Side-chain replacements in an antibody Fv directed against ClpS

The target is the bacterial ATP-dependent Clp protease adapter protein ClpS: MTTPVATEQTQVEPTGAELGAEDRPWQTVVWNDPVNLMSYVTYVFQKLFGYSRDHATKLMLDVHHKGRAIVSSGSKEKVEADVTRLHAAGLWATMEQP

The starting binder is an antibody Fv: VH: EVQLVESGGGLVQPGGSLRLSCAASGFDFGISAFHWVRQAPGKGLEWVASINLDSGGTYYADSVKGRFTISADTSKNTAYLQMNSLRAEDTAVYYCARYGLGEDGFPVHGFMYWGQGTLVTVSS VL: DIQMTQSPSSLSASVGDRVTITCRASQSSYVIFAWYQQKPGKAPKLLIYSASILLSGVPSRFSGSRSGTDFTLTISSLQPEDFATYYCQQRYFGSPDLTFGQGTKVEIK

Predicted complex (target, then binder):
């Protein structure tokens, strides 16, 4: 099931130990990129995911200071679409399954 | 209206210096970085330098490292390219360029905006 | 190391012809790709970004596609105003370096 709002990680369902590998949600990871402005990254998170400015800013600061952030999660298909949209916006994004 | 206007080009002898400016207007300055791209007469496009205004990160093509310095003044919405130790092969039209947003407000990852260019000629 | 080869260097075609220009990237993953048109004495103009997305206002006869490391610009029916030089551009994610192809000059017969 798609989540109505992509929010903080692990908001969709309990994950990991209670689910098999095929059932664990995929995660969208954004990596730090030297060209993109911090304000641009914040804007992209708000625009693509509908996040509040405060939430998008926290994710951007994680990207900038920690080198990466998990910015969405869900089914393989949802996360593939999220990665595609992030690539179109010029952000370095990958997907992973914890 | 979104505009980029380059200035500061001219004729200079080898070993000389010039400072180019790129004044931006009609932009939300915080959306994207500034880039310099040059084109020698009759030749293709060559990326020269970029600046990330938030991090202060500056990046250069190998052909200009150590000789050119990109900087910006966000209060004036202007980027600069200081060119030192100029060589004949630096002769080119210098453009500044920036990414933009589409009509629907979604990001466009490509140089949507270009200035008209400023000519630098390095000749004896 | 990201290198890019654009072909052909030039071509001549008639109004109405289908024209294809190709750029080959050295890697197939994590590359940002765009196509530009430049007319003499003018700044370049963005046509296509993200390999295949047509910028608003660009005629629908232009299209971009990708197959592995090969990126292609197609003009489905060449018009007189399409006489220009075309450049591809790439940037590898995580790198600040941008690379343009050497250009393809399209001449109308």

The site comprises a ClpS loop from N32 to L37, the helix that follows it, and a stretch from H87 to T94. Target residues carry no prefix, while H: and L: mark the binder's heavy and light chains, each numbered sequentially rather than by an antibody scheme. Initially, CDR-H2 lies along the loop, CDR-H3 reaches the helix and A89, and CDR-L3 spans the surface from D33 to W92.

All structures and binding outcomes described here are predicted, and none has been measured. Each round makes one or more replacements in the template, the best design up to that point.

In round 1, H:S32->E/L:I53->P/L:F93->I comes out behind the starting design in the prediction. Beforehand, L:F93 rests against H87, G90, L91 and W92, while H:S32 only grazes L37 and L:I53 grazes A88. The variant cannot be placed reliably on ClpS, so its contacts are unknown. Losing the aromatic ring is a plausible cost, but the new charge or the proline could also be responsible.

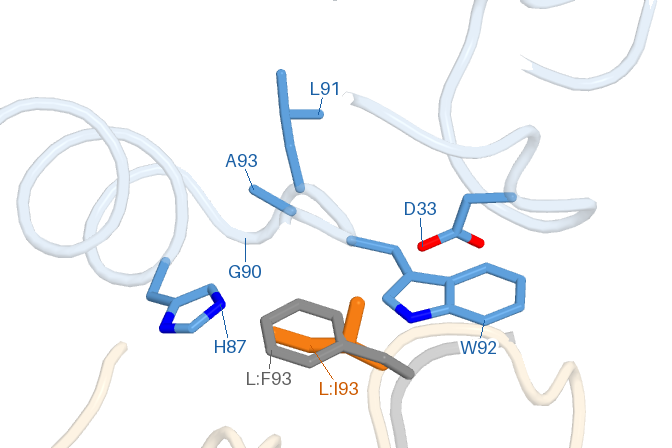
L:F93->I beside H87, G90, L91 and W92, with the old side chain in gray, the new one in orange and target residues in blue. These views use one predicted model apiece and draw its polar contacts as dashes; the text counts only contacts that most of the models share.

Round 2 tries H:A33->G/H:P107->Y, which comes out ahead in the prediction and becomes the template. In CDR-H3, the proline lies against Y40 and A89; the tyrosine keeps the Y40 contact and hydrogen-bonds to that residue through its own backbone. H:G33 gives up the alanine's faint contact with V35 and L37. Nearby, H:F106 gains Y43 and V44 and H:Y99 gains V35, although some contacts with N36, M38 and S39 disappear. Together, the replacements may let CDR-H3 settle more closely against the target.

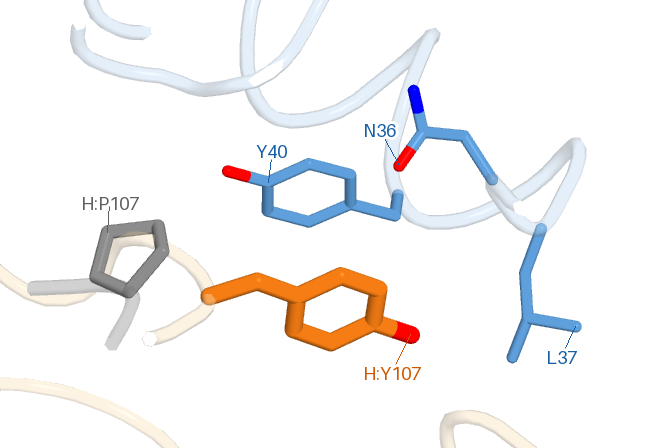
H:P107->Y near N36, L37 and Y40, with the old binder superimposed on the new pose.

With H:G30->S/H:N52->Y, round 3 comes out ahead in the prediction, and both replacements are kept. H:N52 in CDR-H2 hydrogen-bonds to the backbone of P34, whereas the tyrosine lies against P34 and V35, nonpolar residues well suited to a ring. H:Y107 gains N36, while H:F106 loses L48 and H:D54 loses its bond to the S39 backbone. Since H:S30 merely brushes L37, as the glycine does, the tyrosine is the likelier contributor, though it is not tested alone.

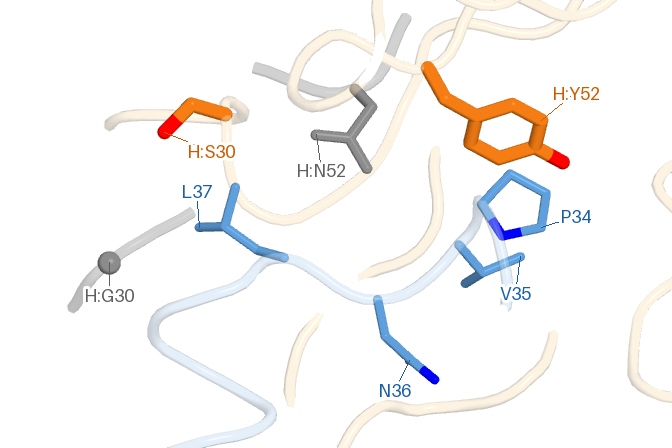
H:N52->Y and H:G30->S with target residues P34, V35, N36 and L37.

Round 4 introduces L:Y30->F/L:F93->R/L:L98->W, and the prediction puts it ahead, making it the new template. L:R93 retains the phenylalanine's contact with W92 and adds hydrogen bonds to the backbone of G90 and L91, consistent with arginine's ability to donate to exposed carbonyls. L:F30 keeps T94 and exchanges H87 for W92. L:W98 reaches V35, where the smaller leucine has no lasting contact. H:Y52 also gains L37, and the H:D54 bond to S39 returns. Any of the three replacements could contribute.

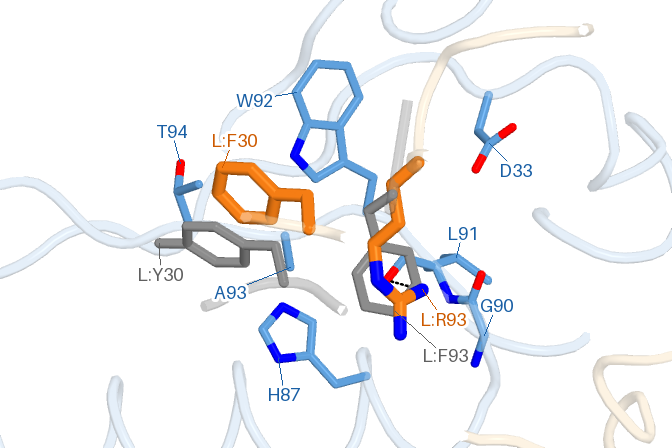
L:F93->R and L:Y30->F beside H87, G90, L91, W92 and T94.

The pair in round 5, H:Y52->P/L:I32->N, falls behind in the prediction. Proline retains P34 but loses the tyrosine's reach to V35 and L37, and L:R93 loses its bond to the L91 backbone. Neither L:I32 nor the asparagine engages the target consistently. Reduced coverage of the nonpolar loop is a reasonable explanation, although either replacement might also disturb its own CDR.

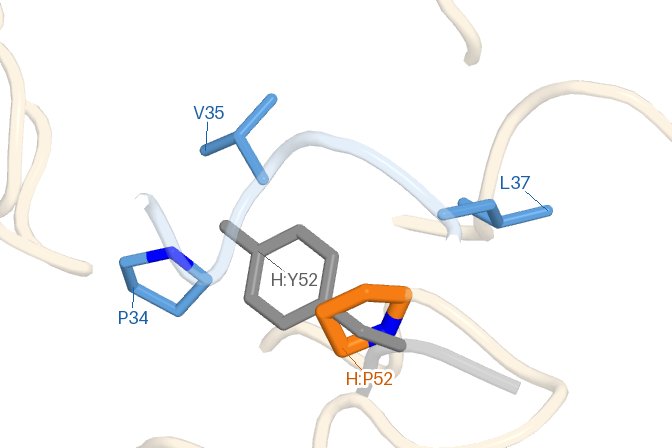
H:Y52->P with P34, V35 and L37.

Round 6 makes the single replacement H:Y99->S and comes out behind in the prediction. The tyrosine in CDR-H3 touches V35, while serine makes no stable contact, and H:F106 also loses V44. The large ring therefore seems both to cover V35 and to help position the rest of CDR-H3.

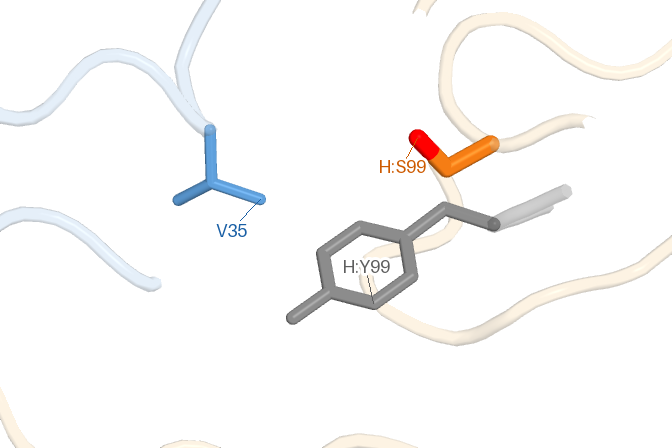
H:Y99->S next to V35.

In round 7, the prediction places H:Y59->L behind the template. This CDR-H2 tyrosine sits against P34, and aromatic rings often pair favorably with proline. Leucine does not hold that contact, and the H:D54 bond to the S39 backbone goes as well. Hydrophobic character alone appears insufficient here without the ring's reach or shape.

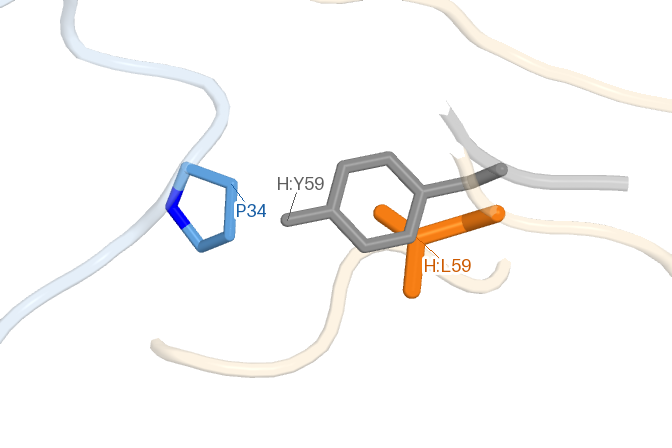
H:Y59->L next to P34.

L:V31->I, in round 8, comes out about level in the prediction, so the template is unchanged. Neither side chain at this CDR-L1 position makes a persistent contact with ClpS, and the extra methylene group apparently has little to act on.

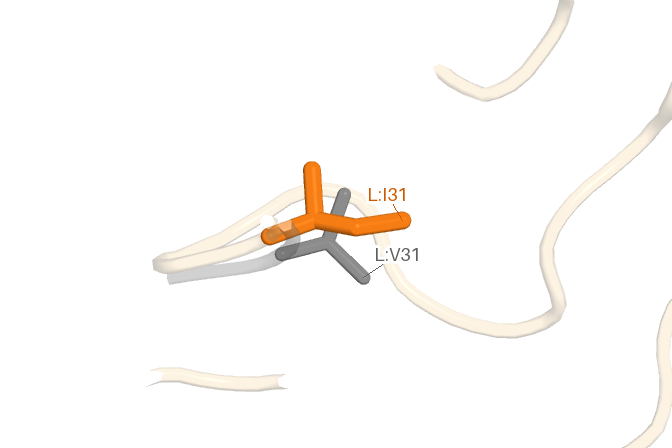
L:V31->I, with no target residue near enough to be drawn.

Round 9 tests H:D104->L, which comes out far behind in the prediction. The aspartate in CDR-H3 only skims Y43 and K47, whereas the leucine's backbone hydrogen-bonds to both. Across the interface, L:G94 loses its backbone bond to D33. These contacts do not readily explain so large a setback. One possibility is that a negative charge near K47 suits this position better than a poorly buried hydrocarbon.

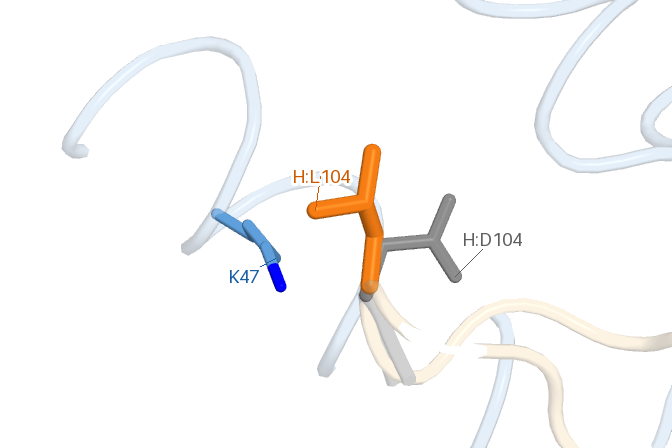
H:D104->L near K47, with the old binder superimposed on the new pose.

For round 10, H:F106->D/L:R93->F leaves the design behind in the prediction. H:F106 covers Y43, V44, K47, L48 and A89; aspartate trades this for a hydrogen bond to Y43 and a salt bridge with K47. L:F93 lies against H87 and G90 to W92 but cannot make the arginine's hydrogen bonds. Heavy-chain contacts with L37, S39 and Y40 are also lost. The new polar pairs may poorly repay the lost nonpolar burial, but the two replacements cannot be separated.

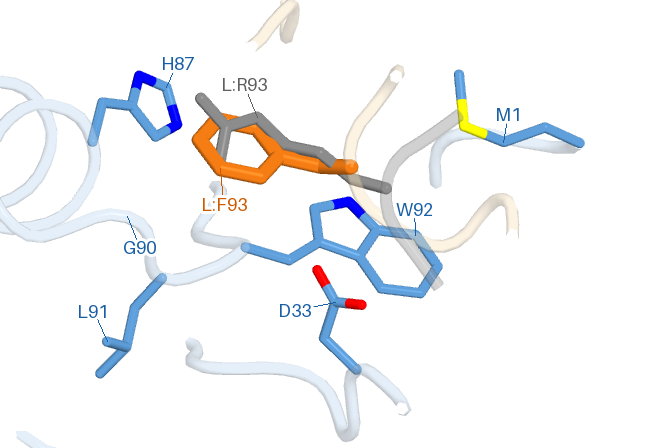
L:R93->F with D33, H87, G90, L91 and W92.

Round 11 brings L:F30->I/L:R93->G, and this variant ends up behind in the prediction. Isoleucine loses the ring's contacts with W92 and T94, and glycine, lacking the bonds to G90 and L91, only brushes D33 and W92. The binder shifts, bringing L:V31 onto W92 and forming hydrogen bonds to Y40 and Y43, while CDR-H2 loses contacts from L37 to S39. The larger light-chain side chains may jointly help to fix the orientation.

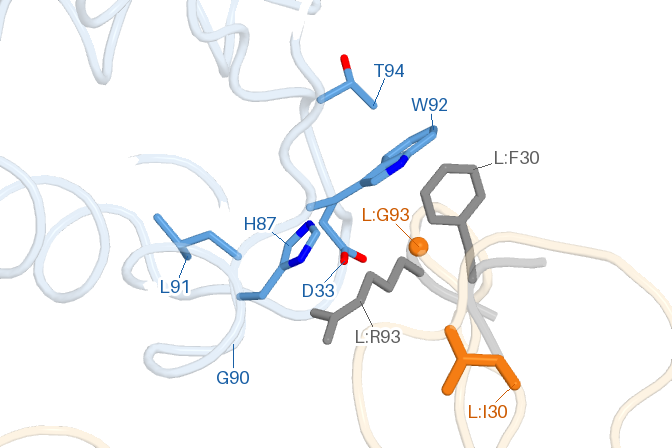
L:R93->G and L:F30->I beside D33, G90, L91, W92 and T94.

In round 12, H:I31->V/H:Y52->L finishes roughly even with the template in the prediction and is not carried forward. H:V31 grazes L37 much as the isoleucine does. H:L52 keeps P34 and V35 but loses L37, while H:S32 picks up V35 and L37. The H:Y59 contact with P34 and the H:D54 bond to S39 drop out. An aliphatic side chain thus seems able to stand in for H:Y52, at least when a neighbor shares the surface.

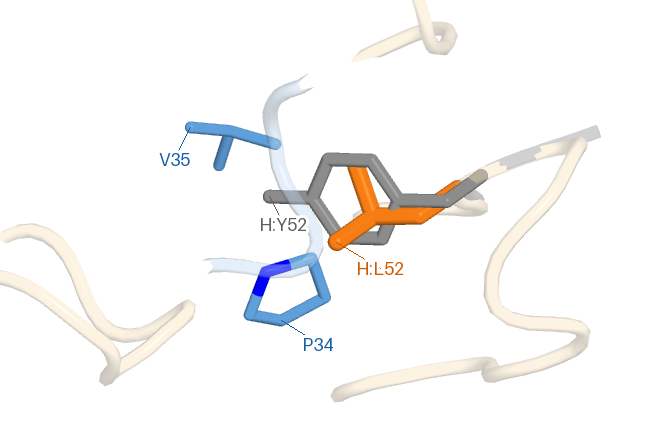
H:Y52->L near P34 and V35, with the old binder superimposed on the new pose.

Round 13 combines L:F30->Y/L:G94->H and comes out far behind in the prediction. The tyrosine keeps W92 but exchanges T94 for H87. The histidine in CDR-L3 touches W92 without preserving the glycine's backbone bond to D33, and H:D54 loses its packing against M38. Glycine may permit a backbone shape that histidine cannot easily adopt, although the added hydroxyl could share the blame.

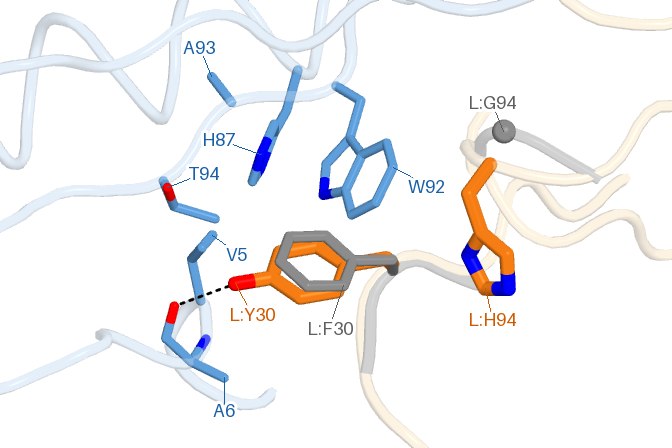
L:F30->Y and L:G94->H near H87, W92, A93 and T94, with the old binder superimposed on the new pose.

The prediction for round 14, H:S30->T/L:R93->H, puts the variant behind. Serine and threonine both remain marginal to the interface near L37. Histidine contacts L91 and W92 but lacks the arginine's bonds to the target backbone, and H:Y52 loses L37. Although histidine can donate hydrogen bonds, it may be too short to make these ones.

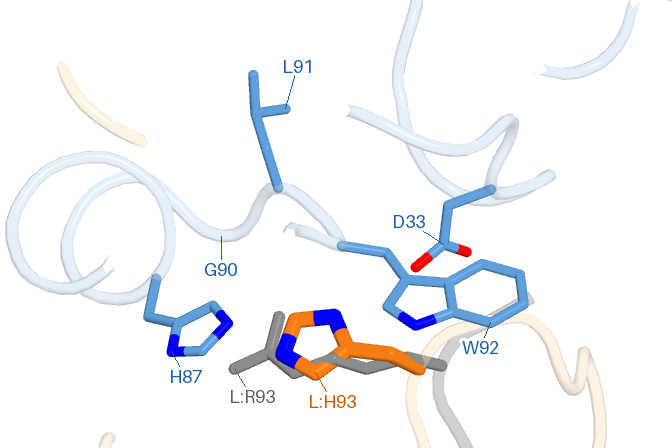
L:R93->H with H87, G90, L91 and W92.

Round 15 examines H:G105->E, which comes out about level in the prediction and is not adopted. The glycine in CDR-H3 lightly touches Y40 and Y43, and glutamate forms a hydrogen bond to Y43. That bond perhaps only offsets the cost of ordering and partly desolvating a flexible, charged side chain.

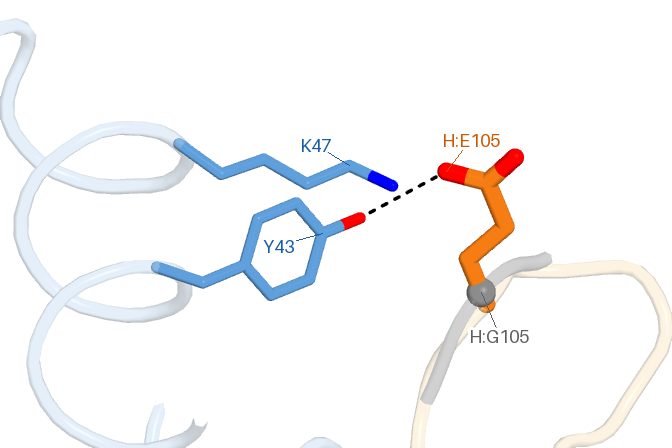
H:G105->E near Y43 and K47, with the old binder superimposed on the new pose.

With H:Y52->Q/L:R93->F, round 16 lands behind in the prediction. Glutamine bonds to the N36 backbone and touches N36 and L37, leaving the tyrosine's contacts with P34 and V35. Phenylalanine again substitutes packing for the arginine's hydrogen bonds, while L:F30 gains H87. Both replacements resemble the starting chemistry, and either could account for the result.

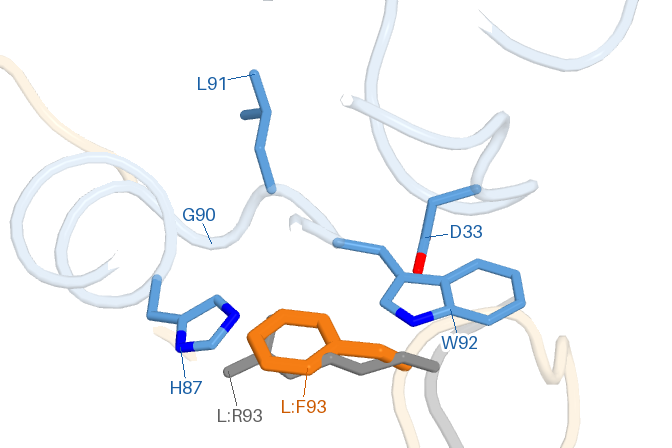
L:R93->F beside D33, H87, G90, L91 and W92.

In round 17, H:F34->I comes out ahead in the prediction and joins the template. Neither residue at this CDR-H1 position is in sustained contact with ClpS. Elsewhere, the backbone of H:D104 gains a bond to Y43 and L:F30 reaches H87, while H:D54 loses its bond to S39. The benefit is presumably indirect, perhaps through altered packing beneath the heavy-chain loops.

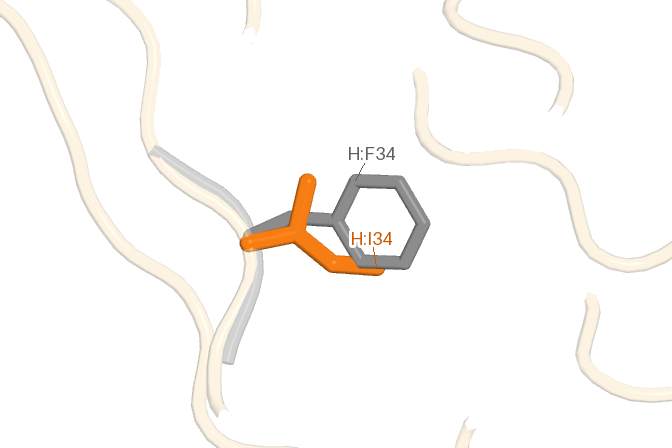
H:F34->I, with the old binder superimposed on the new pose and no target residue near enough to be drawn.

Round 18 applies H:G110->A/L:V31->T/L:S95->Y, and the design falls far behind in the prediction. The first two positions make no regular target contact before or after. In CDR-L3, the serine grazes D33 and the tyrosine only grazes D33 and V35. H:Y52 loses P34, H:Y99 loses V35 and H:D104 loses its bond to Y43, although H:D54 and H:G105 gain bonds to S39 and Y43, respectively. Added bulk may displace the side chains around the target loop, but no single cause is isolated.

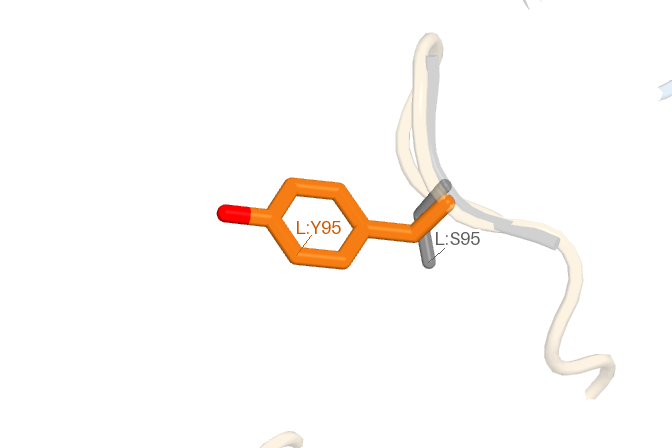
L:S95->Y, with no target residue near enough to be drawn.

The best design overall is the template from round 17, which comes out far ahead of the start in the prediction and has a confidently modelled interface. It carries H:G30->S/H:A33->G/H:F34->I/H:N52->Y/H:P107->Y and L:Y30->F/L:F93->R/L:L98->W.

Its sequence is: VH: EVQLVESGGGLVQPGGSLRLSCAASGFDFSISGIHWVRQAPGKGLEWVASIYLDSGGTYYADSVKGRFTISADTSKNTAYLQMNSLRAEDTAVYYCARYGLGEDGFYVHGFMYWGQGTLVTVSS VL: DIQMTQSPSSLSASVGDRVTITCRASQSSFVIFAWYQQKPGKAPKLLIYSASILLSGVPSRFSGSRSGTDFTLTISSLQPEDFATYYCQQRYRGSPDWTFGQGTKVEIK

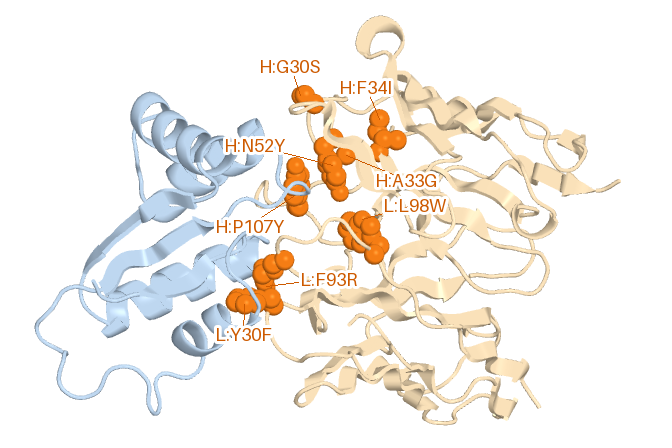
The final complex, with ClpS in pale blue, the binder in pale orange and side chains that differ from the start as orange spheres.

Against ClpS, the predictions favor large nonpolar side chains around P34, V35 and L37. The evidence is most direct for H:Y59 and H:Y99, each tested alone. L:W98 and H:Y52 complete the cover, with leucine a possible alternative to the latter. On the helix, the favored design lays the aromatic H:F106 across Y40, Y43, V44, K47 and L48 and places H:Y107 at Y40, while H:H109 meets A89 and G90. Near W92, it uses the ring of L:F30 and the long hydrogen-bond donor L:R93, which in the final model bonds to the backbone of H87 and L91. Every variant that removes this arginine falls behind, though always with another replacement. D33 is held by the backbone of L:G94 and a salt bridge from L:R91, which is never varied.

The predictions disfavor shrinking H:Y59 or H:Y99 and replacing H:D104 with leucine. Combined replacements also argue, less directly, against proline or glutamine in place of H:Y52, aspartate in place of H:F106, and added bulk at L:G94 or L:S95. An extra hydrogen bond does not by itself improve predicted binding, so the favored course is to preserve the nonpolar cover and the polar contacts of CDR-L3, while considering supporting positions such as H:I34 outside the contact surface.